# Side-chain swaps in a minibinder against a biotin carboxyl carrier protein

The target was the biotin carboxyl carrier protein subunit of acetyl-CoA carboxylase from Acetobacteraceae.

Target sequence: MPHDDNTLADVLTTLVPLMRQHGMASCDVPVGEGQLKLELHPPRIAEAVPHTAPVLAEPATIDALSPEMGIFAEAVVEEGLRVPQNAILGFVEVGPLRLALEAPVAGTVMLCLVPVGSAVGYHQPVFSLQPD

Starting minibinder: GKMFFRLKSKKGTNIEFTGYAEVDDDGNLYMYMTIKDDNGEPDDVTAEFSMPIKDKKELRRIRRNRRYMRRYFRRFLEKYFPDFEIELADD

Predicted starting complex, target first:
């Protein structure tokens, strides 16, 4: 064969656009001596829905997302703490790099969704905040 | 342990792969990654790759020696992701 297209890079760059274009939910292909499984997921929209509790207003929450895949190494805020927009809430480690996980909006930290020390994905929710 | 990686295209495209690699209990090289590009919904495409490590001496060396494991994963990534800049880090 004049082409060698068995690299993971070639397969991924070829298949991902096709999966998006055709709406393919998954694809499972051999690459070399291994097996590659791709999955297309719909975008996740984090919205608070009304709860049954009868308070002045049900809280709407917005998630603070991990900036990269890595280890959620440290939380530097506690539940109930009010933080400004871009406040550092914790850190995600990607090898020698220690990346700040920042608040997307000013608000009150409601819940830490992931245990410290856990692996987290790119844009995985880590904190839930109630905006000001 | 897990080895975290980020692969950036050297050719000026905005394609990045971010994920981790490990050797699982069954002796497979396992990789999990997400794709980041200009079309840009986080986690809209995920990829898992699994390949057996058939050489038992190689597998034992990888499991015993973290520096050897790092070198093994780097060589693997260089082979399968040519033209990508490799950042590789330990957990």
């Amino acid at each position: 064969m004049p082409h060698d297209d068995n690299t993971l890079a070639d397969v991924l760059t070829t298949l991902v656009p096709l999966m998006r274009q055709h709406g393919m939910a998954s694809c499972d292909v051999p690459v070399g001596e291994g097996q590659l499984k791709l999955e297309l997921h719909p975008p996740r929209i984090a919205e608070a829905v009304p709860h049954t509790a009868p308070v002045l207003a049900e809280p709407a929450t917005i998630d603070a997302l991990s900036p990269e895949m890595g280890i959620f190494a440290e939380a530097v805020v506690e539940e109930g703490l009010r933080v400004p927009q871009n406040a550092i809430l914790g850190f995600v480690e990607v090898g020698p790099l220690r990346l700040a996980l920042e608040a997307p909006v000013a608000g009150t930290v409601m819940l830490c969704l992931v245990p410290v020390g856990s692996a987290v994905g790119y844009h995985q929710p880590v904190f839930s905040l109630q905006p000001d | 342990g897990k080895m975290f990686f980020r692969l950036k295209s050297k050719k000026g495209t905005n394609i990045e792969f971010t994920g981790y690699a490990e050797v699982d209990d069954d002796g497979n090289l396992y990789m999990y990654m997400t794709i980041k590009d200009d079309n840009g919904e986080p986690d809209d495409v995920t990829a898992e790759f699994s390949m057996p490590i058939k050489d038992k001496k190689e597998l034992r060396r990888i499991r015993r020696n973290r520096r050897y494991m790092r070198r093994y994963f780097r060589r693997f990534l260089e082979k399968y992701f040519p033209d990508f800049e490799i950042e590789l880090a330990d957990d």

All structures, and all gains, losses and neutral effects reported here, were computed rather than measured.

## The fourth strand and the helix face

The first mutant of the binder was p.Phe4Gln + p.Glu41Leu + p.Ala47Phe + p.Phe49Leu. On the binder's fourth strand, Phe49 lay against target Leu8, Gly34, Gln35 and Leu36, and Ala47 grazed target Leu12 and Leu36 to Leu38; the other sites made no lasting contact. With these swaps, predicted affinity fell steeply from that of the starting design, which remained the template. No reliable complex emerged, so crowding at 47 and lost packing at 49 were only possible causes.

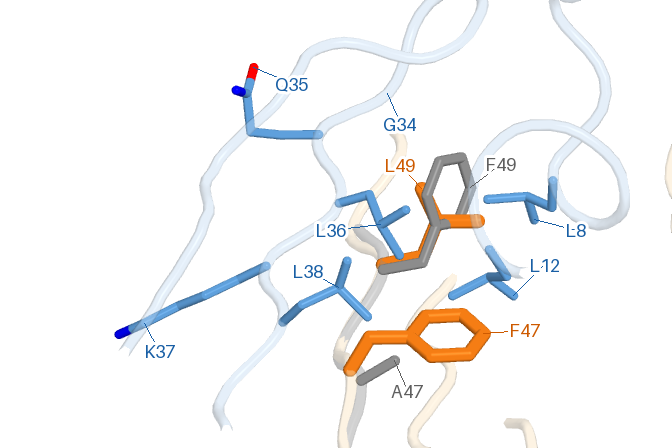
Binder p.Phe49Leu and p.Ala47Phe overlaid on the earlier pose near target Leu8, Leu12 and Leu36, with old side chains gray, new ones orange and target residues blue. Dashes in these pictures mark polar contacts in a single prediction; a bond that most other predictions lack is treated as absent in the text.

In p.Tyr20Phe + p.Lys36Tyr + p.Phe81Tyr + p.Glu87Asp, only binder Phe81 had been a steady contact, resting on Leu8, Ala9 and Leu12 of the target's helix. Assessed against the target, this mutant showed a large predicted loss in affinity. Its placement was uncertain. A hydroxyl may have suited that nonpolar patch poorly, but the swap was not isolated.

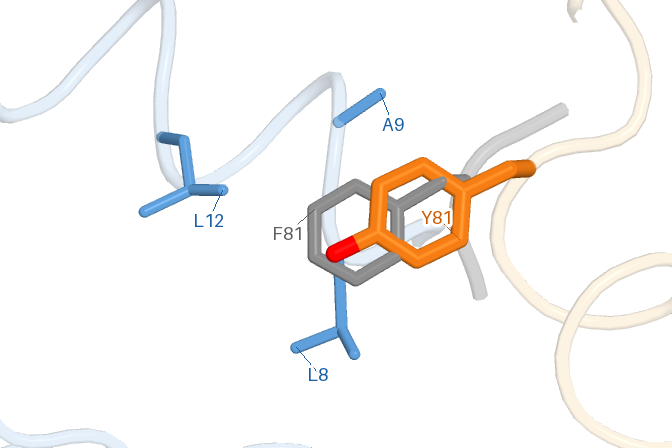
Binder p.Phe81Tyr with target Leu8, Ala9 and Leu12.

The single swap p.Thr18Tyr altered a second-strand residue with no persistent target contact. The predicted verdict for binding was little change, and the template was kept. The tyrosine found no stable partner either, which probably explained its neutrality, although binder Asp44 gained packing on target Leu40.

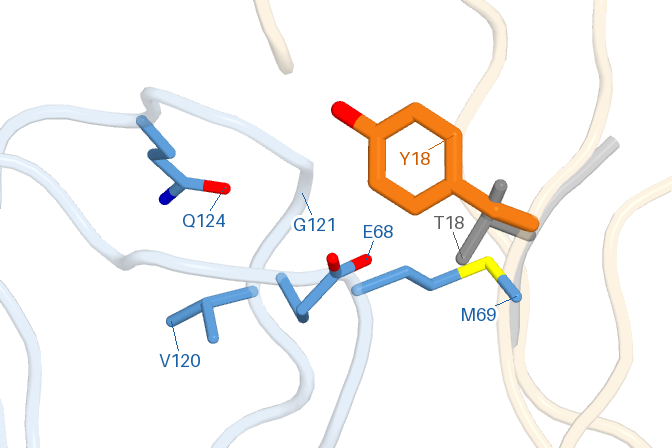
Binder p.Thr18Tyr with target Glu68, Met69 and Val120.

The mutant p.Phe17Tyr + p.Phe49Gln + p.Phe81Asn + p.Ala89Arg replaced the binder's Phe17, which touched target Leu12, and its Phe49 and Phe81, which shared target Leu8; Ala89 had no contact. With the template as baseline, it sharply lowered predicted affinity. No dependable pose was obtained. Substituting amides for the rings at 49 and 81 plausibly stripped the target's leucines of their hydrophobic cover.

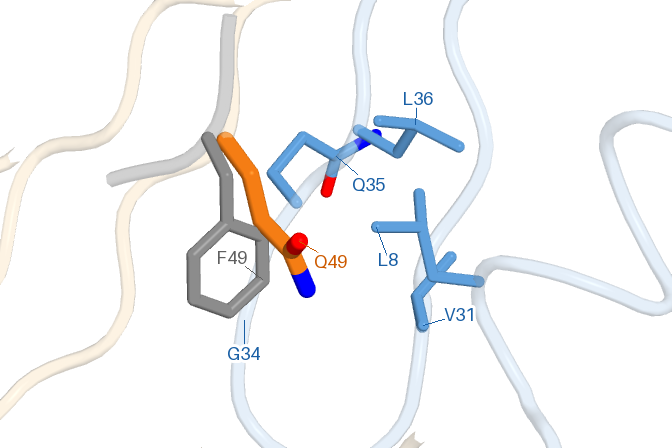
Binder p.Phe49Gln with target Leu8, Val31 and Leu36.

## The loop facing target Arg20 and His41

Next came p.Asp44Ile + p.Phe76Lys + p.Lys79Leu + p.Phe81Pro. Binder Asp44 formed a salt bridge with target Arg20 and a main-chain hydrogen bond with target His41. Binder Phe76 and Phe81 covered target Leu8, while Lys79 brushed target Thr7. With these swaps, affinity was expected to decrease. In a shifted pose, binder Ile44 kept the main-chain bond and Asp43 took over the salt bridge. However, binder Lys76 lost contact, Pro81 moved to target Thr7 and Asp10, and Tyr80 lost its backbone bonds, suggesting that the damage lay at the target's helix.

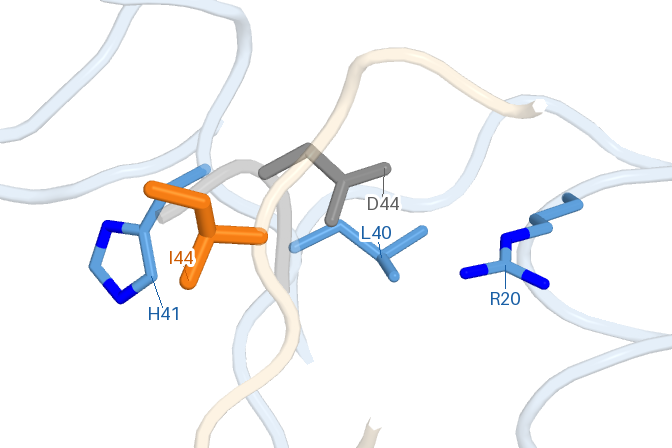
Binder p.Asp44Ile with target Arg20, Leu40 and His41.

The mutant p.Glu41Asp + p.Asp43Gln + p.Asp44Val + p.Ala89Val also replaced binder Asp44, together with Asp43, which skimmed target His41, and two noncontacting residues. It showed essentially no change in predicted affinity and was not adopted. The binder shifted, its Asp41 pairing with target Arg20, Gln43 meeting target Leu40 and Pro43, and Val44 retaining the backbone bond to target His41. The loop apparently could trade one set of contacts for another.

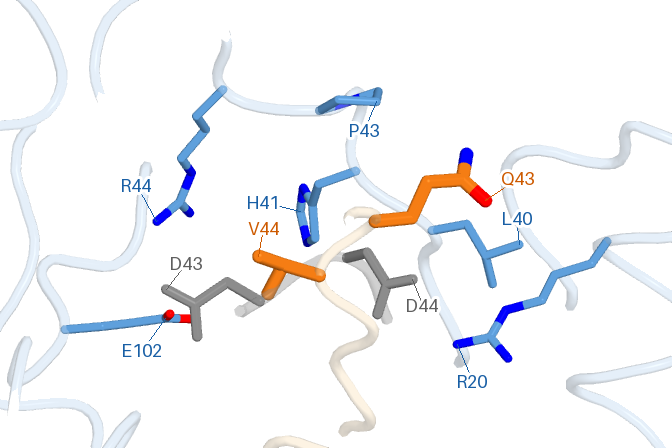
Binder p.Asp44Val and p.Asp43Gln with target Arg20, Leu40, His41 and Pro43.

In p.Asp44Trp + p.Glu48Ala + p.Phe49Asn + p.Phe81Ile, the binder's Asp44 salt bridge and its Phe49 and Phe81 rings were replaced along with Glu48, whose backbone paired with target Lys37. The computed verdict was severe impairment. The complex could not be modelled with confidence, but removing both rings from target Leu8 was again a likely contributor.

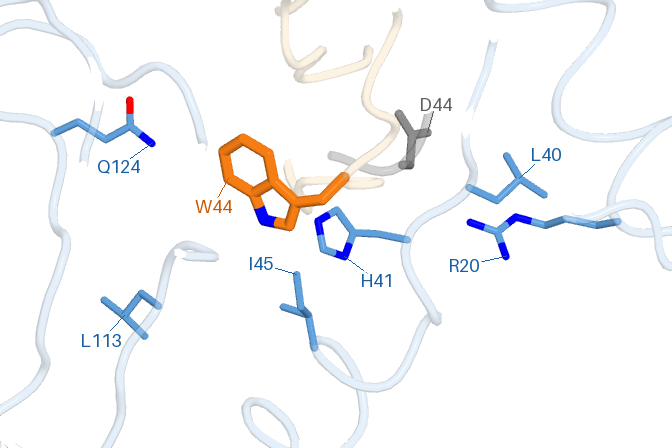
Binder p.Asp44Trp with target Arg20, Leu40 and His41.

The mutant p.Phe4Ile + p.Lys36Phe + p.Asp43Thr + p.Asp44Asn changed two noncontacting strand residues and the binder's loop aspartates beside target Arg20 and His41. Relative to the template, it raised predicted affinity, and it became the new template. The pose moved: binder Thr43 packed on target Val16 and Arg20, Asn44 kept the backbone bond to target His41, Phe36 reached target Arg98, and Ile4 lightly met target Val94 and Leu97. Binder Val45 also gained target Leu40. Added packing may have outweighed the salt bridge lost at 44, though no swap could be credited alone.

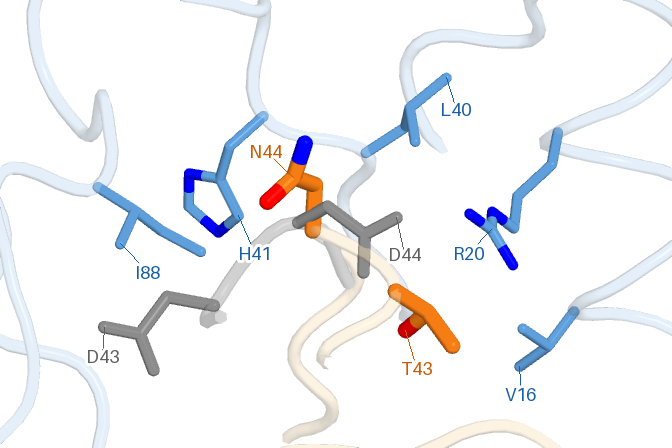
Binder p.Asp44Asn and p.Asp43Thr with target Val16, Arg20 and His41.

## The start of the target's helix

In p.Arg6Phe + p.Tyr32Asp + p.Met33Tyr + p.Tyr80Phe, binder Tyr80 had packed on target Thr7, Leu8 and Val31 and made backbone bonds to target Leu8 and Ala9. Binder Arg6 touched target Pro96, Tyr32 grazed target Ala100 and Glu102, and Met33 grazed target Leu12. With these swaps, modelled affinity decreased. Binder Phe80 preserved the tyrosine's contacts, Tyr33 settled on target Leu12 and Phe6 found target Ile71. The pose shifted, however, Asp32 made no contact, and binder Asp37 lost its salt bridge to target Arg20. These mixed changes gave no clear explanation.

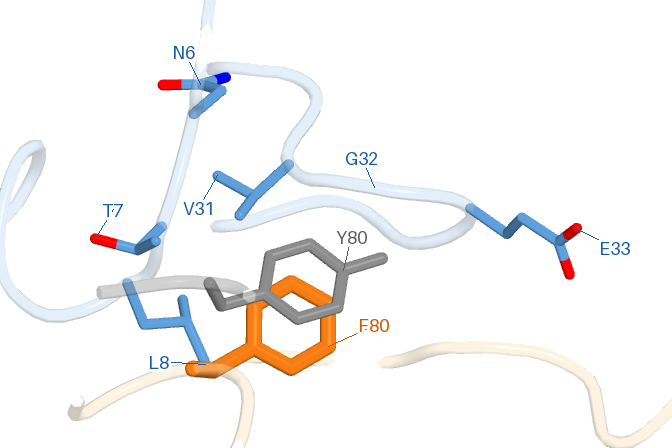
Binder p.Tyr80Phe with target Thr7, Leu8 and Val31.

The swap p.Tyr80Glu removed that same ring, at the end of the binder's second helix, from target Thr7, Leu8 and Val31. This mutant showed a predicted gain in affinity and was carried forward. The glutamate side chain hydrogen-bonded to the backbone of target Leu8, while the main-chain bond to target Ala9 persisted. The first turn of a helix exposes backbone NH groups and favors nearby negative charge, so the carboxylate probably capped it, outweighing the lost packing.

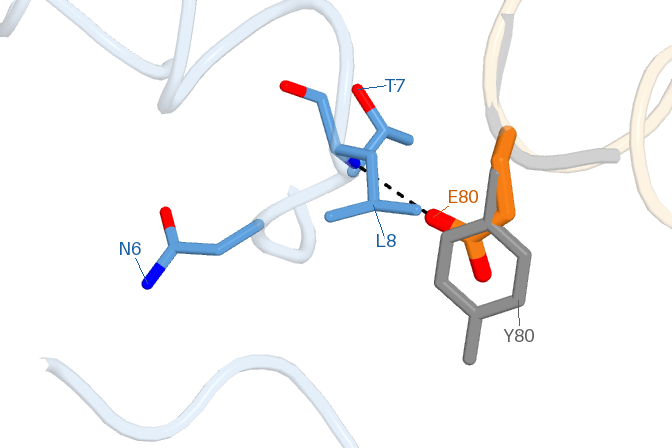
Binder p.Tyr80Glu with target Asn6, Thr7 and Leu8.

The mutant p.Phe49Leu + p.Lys54Leu + p.Phe76Leu + p.Glu80Lys altered the binder's Phe49, Phe76 and Glu80, all on target Leu8, and Lys54, which skimmed target Glu33. The predicted verdict was marked impairment. Binder Leu49 retained only target Leu36, Leu76 lost contact, and Lys80 made only main-chain hydrogen bonds. Packing of binder Leu54 on target Glu33 evidently did not compensate for what was probably a combined loss of aromatic cover and helix capping.

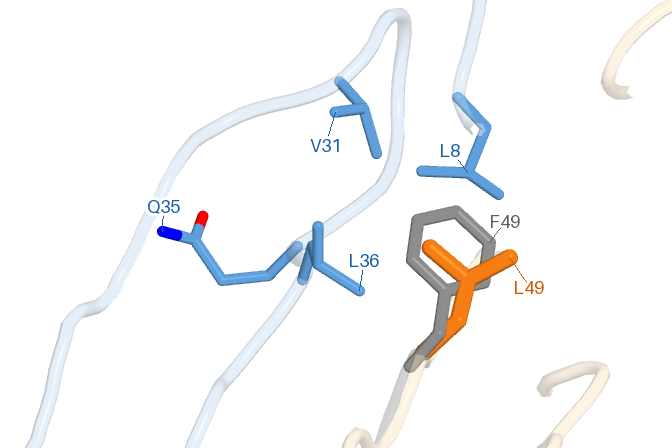
Binder p.Phe49Leu with target Leu8, Gln35 and Leu36.

In p.Glu16Arg + p.Phe36Thr + p.Ala47Gly + p.Phe81Arg, binder Glu16 and Phe36 had no steady partner in this template, Ala47 lay loosely by target Leu12 and Leu36 to Leu38, and Phe81 covered target Leu8, Ala9 and Leu12. Against that baseline, the mutant greatly lowered predicted affinity. In an altered pose, binder Arg81 left both leucines and formed a salt bridge with target Asp10, and Glu80 lost its bond to target Ala9. An exposed ion pair was probably a poor exchange for hydrophobic packing, and glycine may also have loosened the strand.

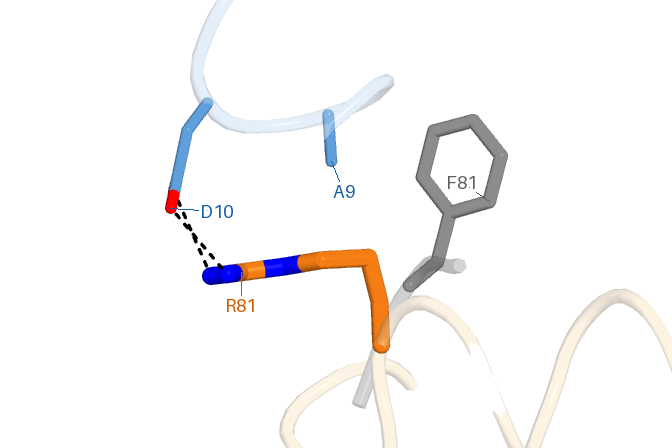
Binder p.Phe81Arg with target Ala9 and Asp10.

## The binder's sheet and adjoining loops

The mutant p.Glu16Arg + p.Phe17Trp + p.Tyr20Trp + p.Phe84Leu replaced binder Phe17 on target Leu12, Phe84 on target Ala9, and two noncontacting residues. With these swaps, affinity was predicted to decrease. Binder Trp17 still touched target Leu12, and Trp20 packed on target Ala119 and Val120, hydrogen-bonding to target Ala119 and Gln124. Yet binder Leu84 lost contact and Val45 left target Leu40 as the pose changed. The peripheral contacts may have come at the expense of the central fit.

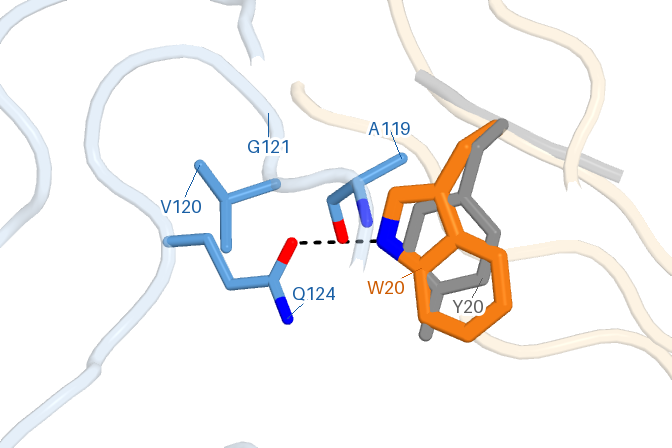
Binder p.Tyr20Trp with target Ala119, Val120 and Gln124.

In p.Asp37Ser + p.Glu41Asp + p.Glu48Gln + p.Pro52Thr, binder Asp37 had formed a salt bridge with target Arg20, Glu48 had paired with the backbone of target Lys37, Pro52 had grazed target Glu33, and Glu41 had been free. The mutant showed a large computed loss in affinity. Binder Gln48 kept the backbone bond, but the salt bridge disappeared, and the shifted binder's Ile35 and Met51 lost their packing. Removing acidic groups near the target's Arg20 and Lys37 may have contributed.

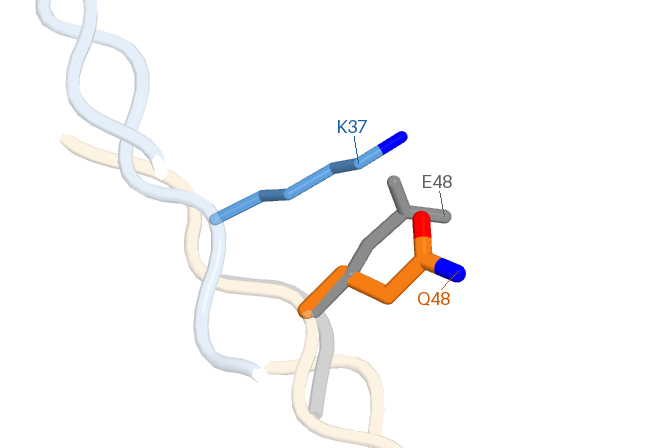
Binder p.Glu48Gln with target Lys37.

The mutant p.Arg6Lys + p.Phe36Val + p.Phe49Ile + p.Lys79Leu replaced one substantial contact, binder Phe49 on target Leu8 and Gly34 to Leu36; Lys79 only brushed target Thr7, and the others lacked steady partners. The modelled verdict was strong impairment. Binder Ile49 held both target leucines but lost target Gly34 and Gln35, and the pose moved. Hydrophobicity alone seemed insufficient here, perhaps because a short branched chain could not span the site as a flat ring did.

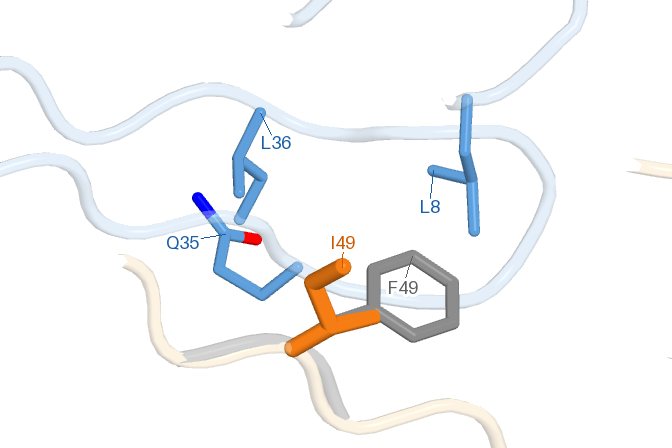
Binder p.Phe49Ile with target Leu8, Gln35 and Leu36.

In p.Ile15Leu + p.Phe17Tyr + p.Phe49Tyr + p.Ile62Leu, binder Ile15 had skimmed target Thr13, Phe17 had touched target Leu12, Phe49 had spanned target Leu8 and Gly34 to Leu36, and Ile62 had made no contact. Compared with the template, this mutant raised predicted affinity and replaced it. Binder Tyr49 kept the ring's packing, added target Val31, and hydrogen-bonded to the backbone of target Val31 and Gly34. In the adjusted pose, binder Tyr17 stayed on target Leu12, Leu15 packed on target Val16, and Asn14 bonded to target Thr13. The hydroxyl at 49 plausibly anchored the ring, although the swaps were not separated.

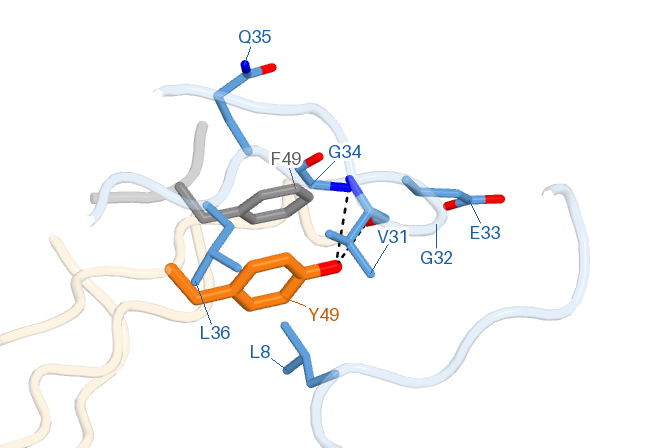
Binder p.Phe49Tyr with target Leu8, Val31, Gly34 and Leu36.

The mutant p.Tyr32His + p.Pro42Tyr + p.Tyr49His + p.Met51His changed that anchored tyrosine, binder Tyr32 on target Val94 and Gly95, Met51 on target Glu33 and Gly34, and Pro42, which grazed target Arg20. With these swaps, expected affinity dropped sharply. Binder His49 retained only target Leu8 and Leu36, His51 made little contact, and His32 moved to target Ser118. Binder Tyr42 reached the target's helix, but Asn14, Leu15 and Thr43 lost contacts there. Histidine was probably too short and polar to replace tyrosine at 49.

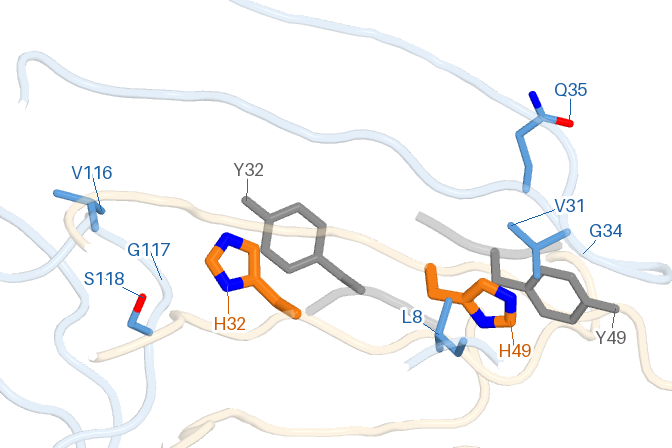
Binder p.Tyr49His and p.Tyr32His with target Leu8, Val31, Gly34 and Ser118.

The single swap p.Ala47Leu enlarged a binder residue that lightly touched target Leu12, Leu36, Lys37 and Leu38. It showed a large predicted loss in affinity. The new side chain packed on all three target leucines, but binder Asn14 lost target Thr13, and binder Leu15 and Thr43 lost target Val16. Despite matching its neighbors chemically, leucine apparently acted as a wedge in a space suited to a methyl group.

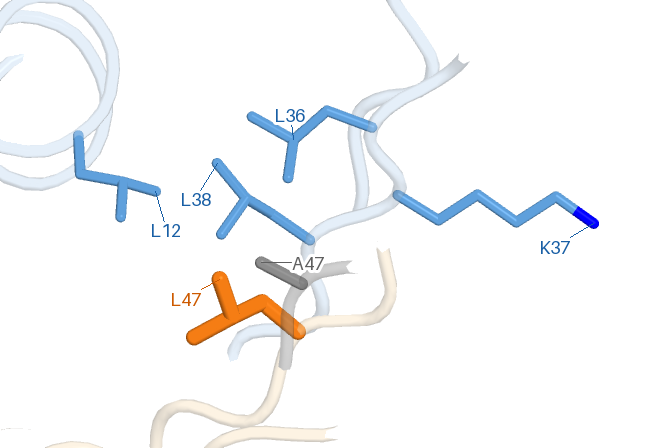
Binder p.Ala47Leu with target Leu12, Leu36 and Leu38.

In p.Arg6Ser + p.Tyr17Trp + p.Asn44His + p.Glu80Arg, binder Arg6 had rested on target Tyr122, Tyr17 had touched target Leu12, Asn44 had paired with target His41, and Glu80 had bonded to target Thr7, Leu8 and Ala9. The predicted verdict was severe impairment. Binder His44 and Trp17 gained packing, but Ser6 left target Tyr122, Arg80 made only main-chain hydrogen bonds, and the shifted binder again lost contacts from Asn14, Leu15 and Thr43. As with lysine, positive charge at 80 probably opposed the start of the target's helix.

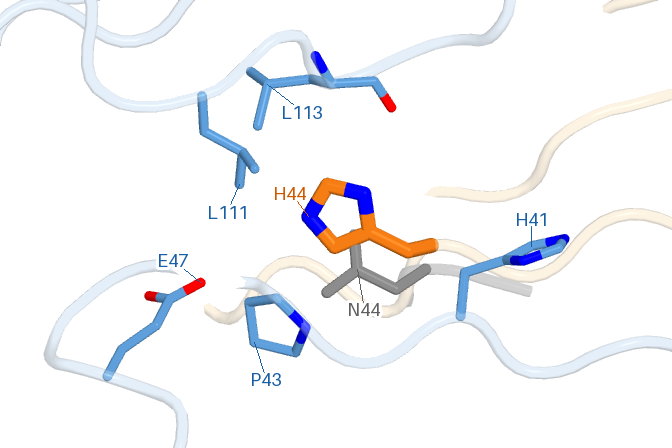
Binder p.Asn44His with target His41 and Pro43.

## The resulting interface

The best design carried p.Phe4Ile + p.Ile15Leu + p.Phe17Tyr + p.Lys36Phe + p.Asp43Thr + p.Asp44Asn + p.Phe49Tyr + p.Ile62Leu + p.Tyr80Glu. It was predicted to bind far better than the starting design, with a confidently modelled interface.

Its sequence was: GKMIFRLKSKKGTNLEYTGYAEVDDDGNLYMYMTIFDDNGEPTNVTAEYSMPIKDKKELRRLRRNRRYMRRYFRRFLEKEFPDFEIELADD

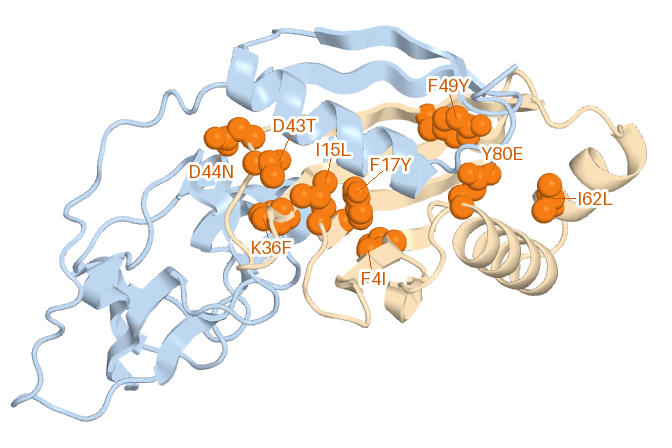
The whole final complex, with the target pale blue, the binder pale orange and side chains differing from the start as orange spheres.

The predictions favored a binder that paired with the target's edge strand while covering the adjacent helix. The backbones of binder residues 44, 46, 48 and 50 bonded to target His41, Glu39, Lys37 and Gln35, respectively. Between them, the models favored Val45 against target Val16 and Leu40, a small alanine at 47, and tyrosine at 49, combining ring packing with backbone hydrogen bonds. Along the target's helix, they favored binder Phe76 and Phe81 over Leu8, Tyr17 and Met33 over Leu12, Leu15 and Thr43 over Val16, and a glutamate at 80 to cap the first turn.

The predictions argued against bulk at binder position 47, aliphatic or smaller polar residues at 49, positive charge at 80, and replacement of Phe81. Only the effects of p.Tyr80Glu and p.Ala47Leu among these were isolated; the other preferences rested on combined swaps or modelled contacts. New contacts at the margins did not improve predicted binding when the central packing and helix contacts were lost.